# Tuning a nanobody against L-rhamnose mutarotase

The target is L-rhamnose mutarotase from Clostridia.

Target sequence: MERVAFRLKLRPGKKEEYKKMHDEIWPEMLAVLAEAKISNYTIWCSGDDLFGYYEVPDRNHSNRVLASSPVIARWNEVMANIYYPDIDPETGTVREMELMFKYNLTE

Starting nanobody (VHH), numbered sequentially like the target: QVQLQESGGGLVQPGGSLRLSCAASGFTFSLYAMGWFRQAPGKEREFVAASTSSVDYTNYADSVKGRFTISTDNAKNTVYLQMNSLNSGDTAVYYCAAQSPLVGVPLSEELANYWGQGTQVTVSS

Every structure and outcome described here is a computed prediction, and none comes from a binding measurement.

## Y57F

In the binder's CDR2, Y57 rests against target residues E90, T91 and G92 and hydrogen-bonds to the T91 backbone. Phenylalanine removes only its hydroxyl.

The variant ranks about level with the starting design, so Y57 stays. F57 loses the hydrogen bond but keeps all the packing, which suggests that the ring matters more than the hydroxyl.

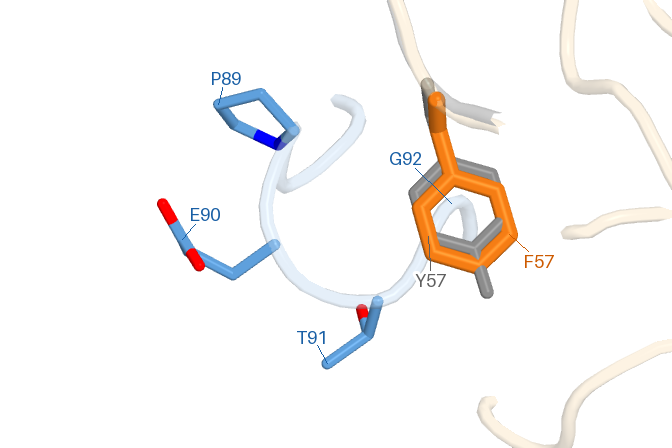
Y57F, with the old side chain in gray, the new one in orange and target residues P89, E90, T91 and G92 in blue. Each close-up shows one of several predicted models, with close polar atoms joined by dashes; a bond that most other predictions lack is treated as absent in the text.

## V103L

V103, in CDR3, only grazes the target's N63. Leucine extends the side chain by one carbon.

Predicted binding is stronger, and this becomes the best design so far. L103 packs against N63, L66 and A67 on a target helix, while its backbone hydrogen-bonds to the target's R59. The extra length probably reaches nonpolar surface that valine cannot.

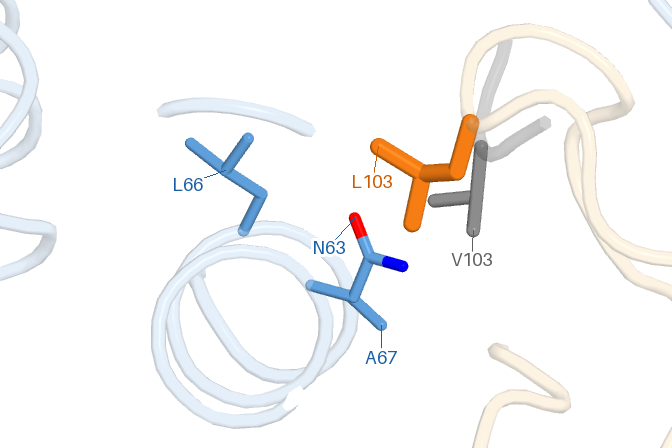
V103L beside target residues N63, L66 and A67.

## T28L

T28, in CDR1, hydrogen-bonds to the target's E77 through both its backbone and its side chain. Here it becomes a nonpolar leucine.

This variant scores below the best design so far. L28 lies against E77 without either hydrogen bond. Elsewhere, binder L102 gains packing on target V94, and binder L103 loses its packing on N63. Nonpolar contact seems a poor substitute for hydrogen bonds to a carboxylate.

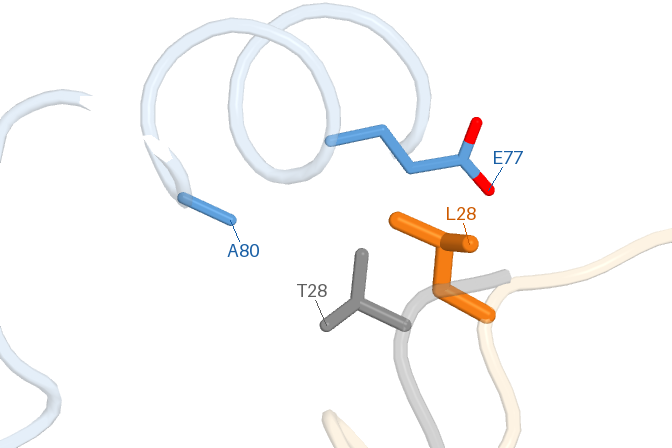
T28L with target residues E77 and A80.

## L111K

L111, in CDR3, lies along the target helix at N63, R64 and A67. Lysine gives this position a positive charge.

The variant ranks far lower, and no reliable pose is predicted for the complex. A plausible reason is that lysine gives up leucine's branched packing surface while bringing like charge close to the target's R64.

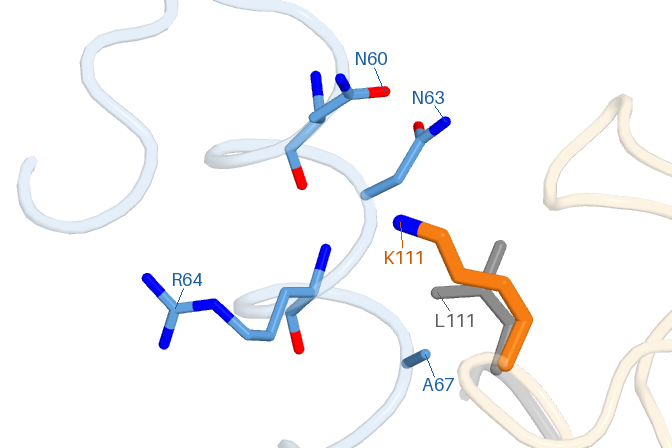
L111K overlaid on the earlier design's pose, with target residues N60, N63, R64 and A67.

## T28D

The binder's T28, with its hydrogen bonds to the target's E77, now becomes aspartate, which is similar in size but acidic.

Predicted binding is weaker, so threonine stays. D28 makes no lasting contact with the target and may be repelled by E77. Neither aspartate nor leucine offers a side-chain hydrogen-bond donor, which could explain both results at this position.

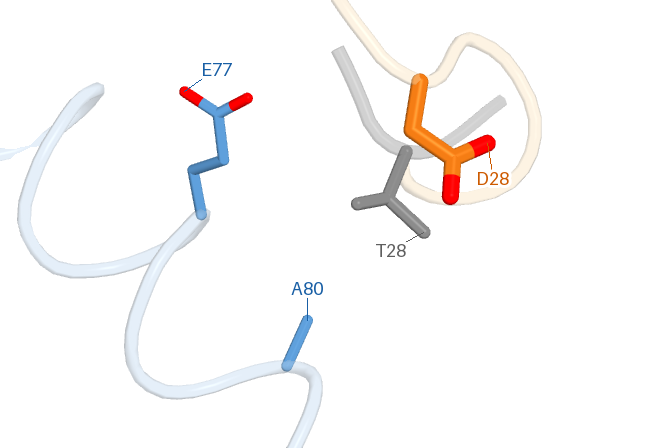
T28D near target residues E77 and A80.

## L102Y

L102, in CDR3, packs against the target's P85. Tyrosine replaces it with a larger, aromatic side chain.

The variant scores above the best design so far, and L102Y is carried forward with V103L. Y102 keeps P85 and also reaches the target's L8, N76 and Y83. Some packing is lost elsewhere: binder L31 on target A80, binder P101 on target I87, and binder L103 on target N63. The ring appears to fill space between the target's strands and a helix well enough to outweigh those losses.

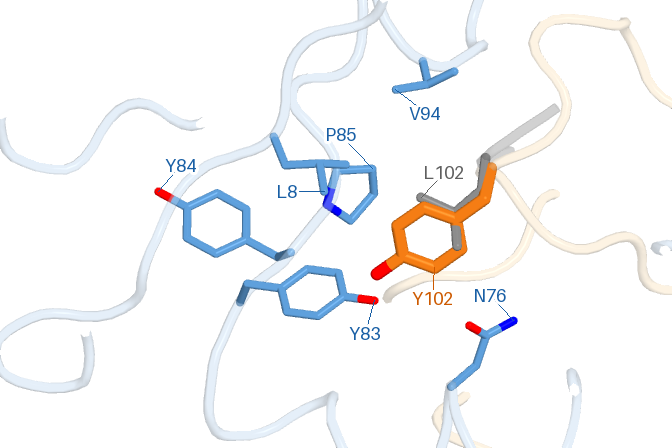
L102Y among target residues L8, N76, Y83, Y84, P85 and V94.

## G104N and Y114S

Two CDR3 residues change together. G104, which lightly touches the target's R59, T93, V94 and E96, becomes asparagine. Y114, which just brushes the target's A73, becomes serine.

Predicted binding is much weaker, and neither mutation is kept. N104 packs against V94 and E96 and hydrogen-bonds to E96, while S114 has no consistent target contact. Binder T28 loses its hydrogen bonds to target E77, and binder T52 shifts from target G92 to I87. These distant changes suggest that the binder sits differently, though the drop cannot be assigned to either mutation alone.

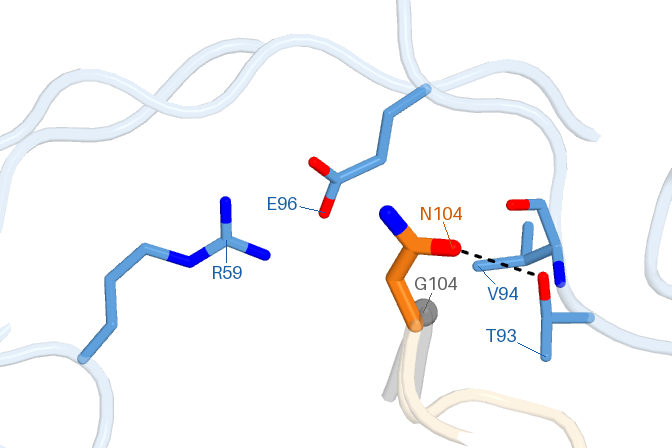
G104N with target residues R59, T93, V94 and E96.

## G104Y

This time the binder's G104 changes alone, placing a tyrosine where glycine skims the target's R59, T93, V94 and E96.

The result ranks below the best design so far. Y104 packs against the target's F6 and V94, but backbone hydrogen bonds from binder P101 to target V94 and from binder L103 to target R59 disappear. A bulky side chain probably displaces the loop, so the new contacts come at the cost of existing ones.

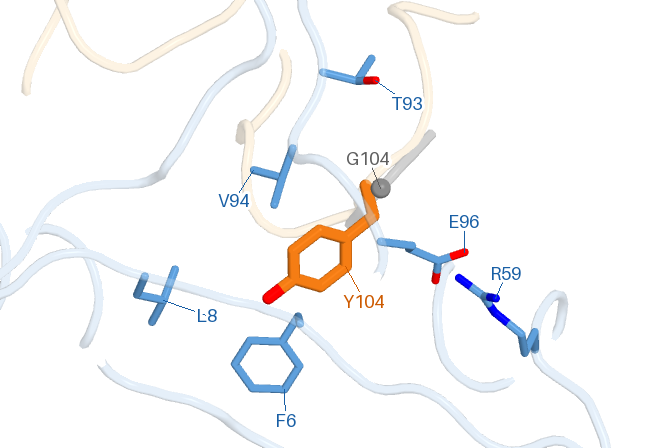
G104Y among target residues F6, L8, R59, T93, V94 and E96.

## Y57R

The binder's Y57 covers the target loop at E90, T91 and G92 and hydrogen-bonds to its backbone. Arginine swaps the ring for a flexible, positively charged side chain.

This variant scores far below the best design so far and has no dependable pose. Since phenylalanine is tolerated, losing the aromatic ring is a likely cause. An acidic neighbor such as the target's E90 does not guarantee that a basic residue will help.

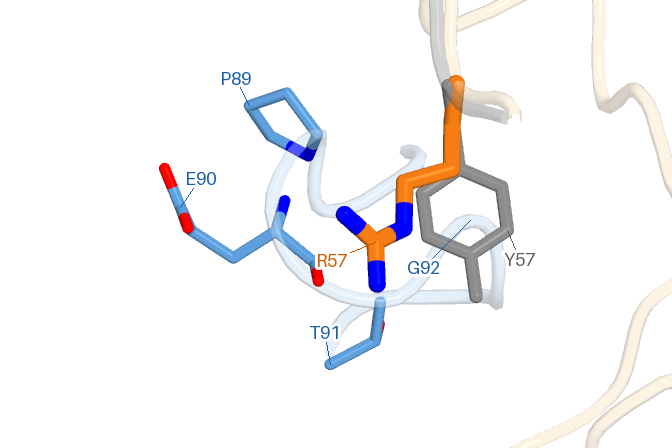
Y57R overlaid on the earlier design's pose, with target residues P89, E90, T91 and G92.

## S54Y and Y102T

S54, in CDR2, makes only glancing contact with the target's I87 and becomes tyrosine. In the same variant, binder Y102, which packs against the target's L8, N76, Y83 and P85, becomes threonine.

The pair ranks far lower, and the binder cannot be placed with confidence. Threonine is probably too short to replace the ring at 102, and tyrosine may be too large at 54, but this variant cannot separate the two effects.

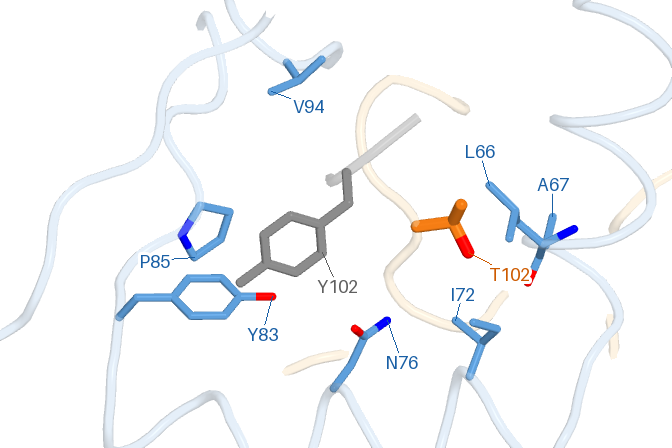
Y102T with target residues L66, A67, I72, N76, Y83, P85 and V94.

## L103D

The binder's L103 now packs against the target's L66 and A67, with its backbone hydrogen-bonded to R59. Aspartate branches similarly but is charged.

Predicted binding weakens sharply, and no trustworthy pose emerges. Pressing a carboxylate against this nonpolar patch would likely strip away its water without supplying a partner for the charge.

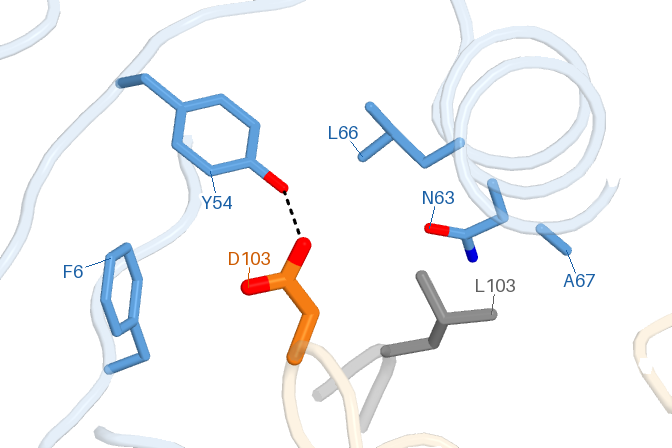
L103D with target residues F6, Y54, N63, L66 and A67.

## Y32L

Y32, in CDR1, has only marginal contact with the target's E77. It becomes leucine.

The variant ranks far below the best design so far, and its pose is uncertain. Target contacts do not explain so large a drop. The ring may support the binder's own loops.

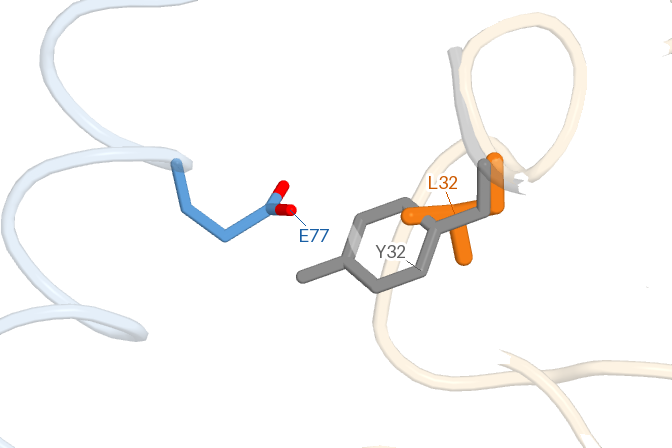
Y32L overlaid on the earlier design's pose, with target residue E77.

## S54F

The binder's S54, which just reaches the target's I87, becomes phenylalanine, with Y102 left in place.

Predicted binding is far weaker, with no reliable pose. A ring at 54 probably crowds the target near I87. The same crowding could have contributed to the result for S54Y with Y102T, so that variant says little about threonine at 102.

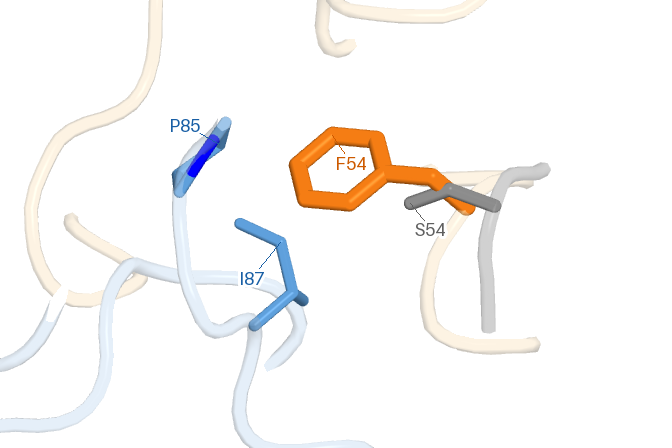
S54F overlaid on the earlier design's pose, with target residues P85 and I87.

## L103G

Glycine removes the side chain that the binder's L103 lays against the target's L66 and A67.

This variant ranks lower, and leucine stays. G103 keeps the backbone hydrogen bond to the target's R59 but loses the helix packing, while binder P101 regains packing on target I87. Together with valine and aspartate, this suggests that the position rewards nonpolar reach and tolerates a gap better than a negative charge.

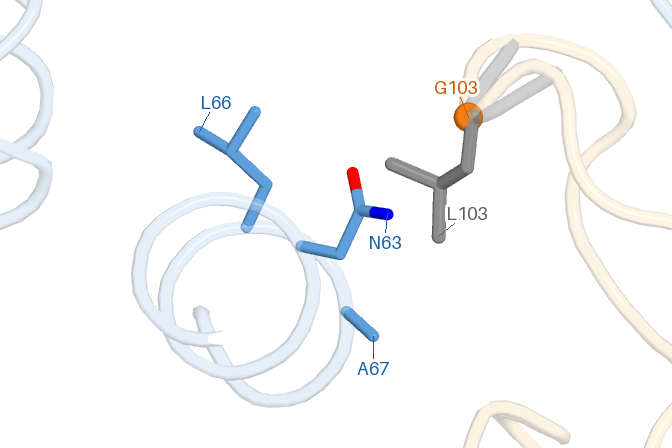
L103G beside target residues N63, L66 and A67.

## L31T

In the best design so far, L31 of CDR1 sits loosely against the target's R11, A80, Y84 and P85. Threonine is shorter and more polar.

The variant scores far lower, and the prediction settles on no clear pose. Those light contacts hardly account for the loss. Leucine may shield a mostly nonpolar patch or help shape CDR1.

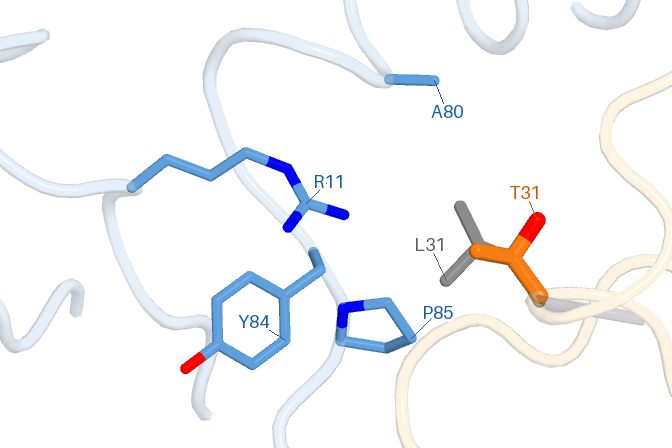
L31T overlaid on the earlier design's pose, with target residues R11, A80, Y84 and P85.

## A33L and N113Q

A33, in CDR1, has no regular contact with the target and becomes leucine. N113, in CDR3, hydrogen-bonds to the backbone of the target's A67 and becomes glutamine.

Together they rank higher, and both join the best design so far. L33 reaches the target's G92, while Q113 keeps the hydrogen bond and adds packing on A67. Binder L31 again packs against target A80. Binder L103 gains a backbone hydrogen bond to target N63 but loses packing on L66, and binder V55 loses packing on target P89. The longer side chains may close small gaps, but neither mutation can be credited separately.

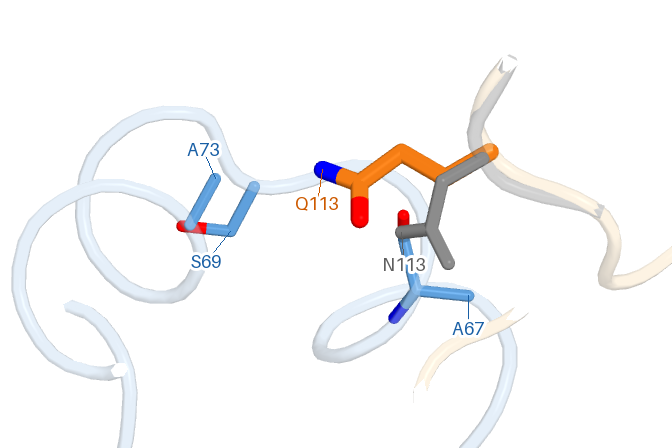
N113Q with target residues A67, S69 and A73.

## V105T

V105, in CDR3, grazes the target's N63 and T93. Threonine keeps its shape while exchanging a methyl for a hydroxyl.

Predicted binding is essentially unchanged, so valine is retained. T105 makes the same faint contacts, suggesting that this small change in polarity matters little here.

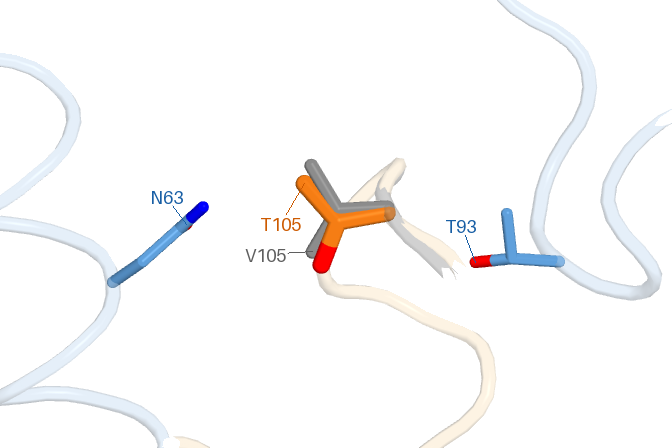
V105T beside target residues N63 and T93.

## The final design

The best design overall carries A33L, L102Y, V103L and N113Q. It ranks far above the starting design, and its interface is predicted with confidence.

Final sequence: QVQLQESGGGLVQPGGSLRLSCAASGFTFSLYLMGWFRQAPGKEREFVAASTSSVDYTNYADSVKGRFTISTDNAKNTVYLQMNSLNSGDTAVYYCAAQSPYLGVPLSEELAQYWGQGTQVTVSS

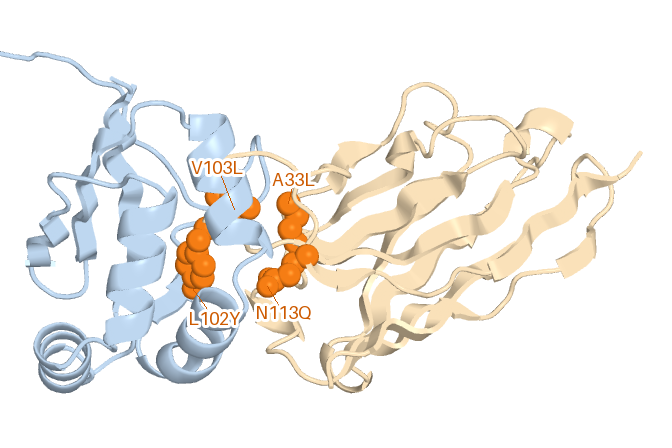
The final complex, with the target in pale blue, the binder in pale orange and side chains that differ from the start as orange spheres.

## What this target wants from a binder

CDR3 carries most of the predicted interface. The predictions favor tyrosine at binder position 102, reaching the target's L8, N76, Y83 and P85, and leucines at 103 and 111 against the target helix around A67. Nearby, binder E110 forms a salt bridge with target R64, although no variant tests it. The backbone of binder P101, L103 and G104 hydrogen-bonds to the target, and glycine at 104 appears to leave room for that close approach.

Outside CDR3, the predictions favor a hydrogen-bond donor such as threonine at binder position 28, facing the target's E77, and an aromatic ring at 57 over the target loop from E90 to G92. They also favor a small residue at binder position 54, L33 and Q113 as a pair, and keeping L31 and Y32.

They disfavor charged replacements at the binder's packing positions 57, 103 and 111, bulky rings at 54 and 104, and a nonpolar or acidic residue at 28. Light contact does not make a position safe to change: V105T is tolerated, but L31T, Y32L and S54F each greatly weaken predicted binding.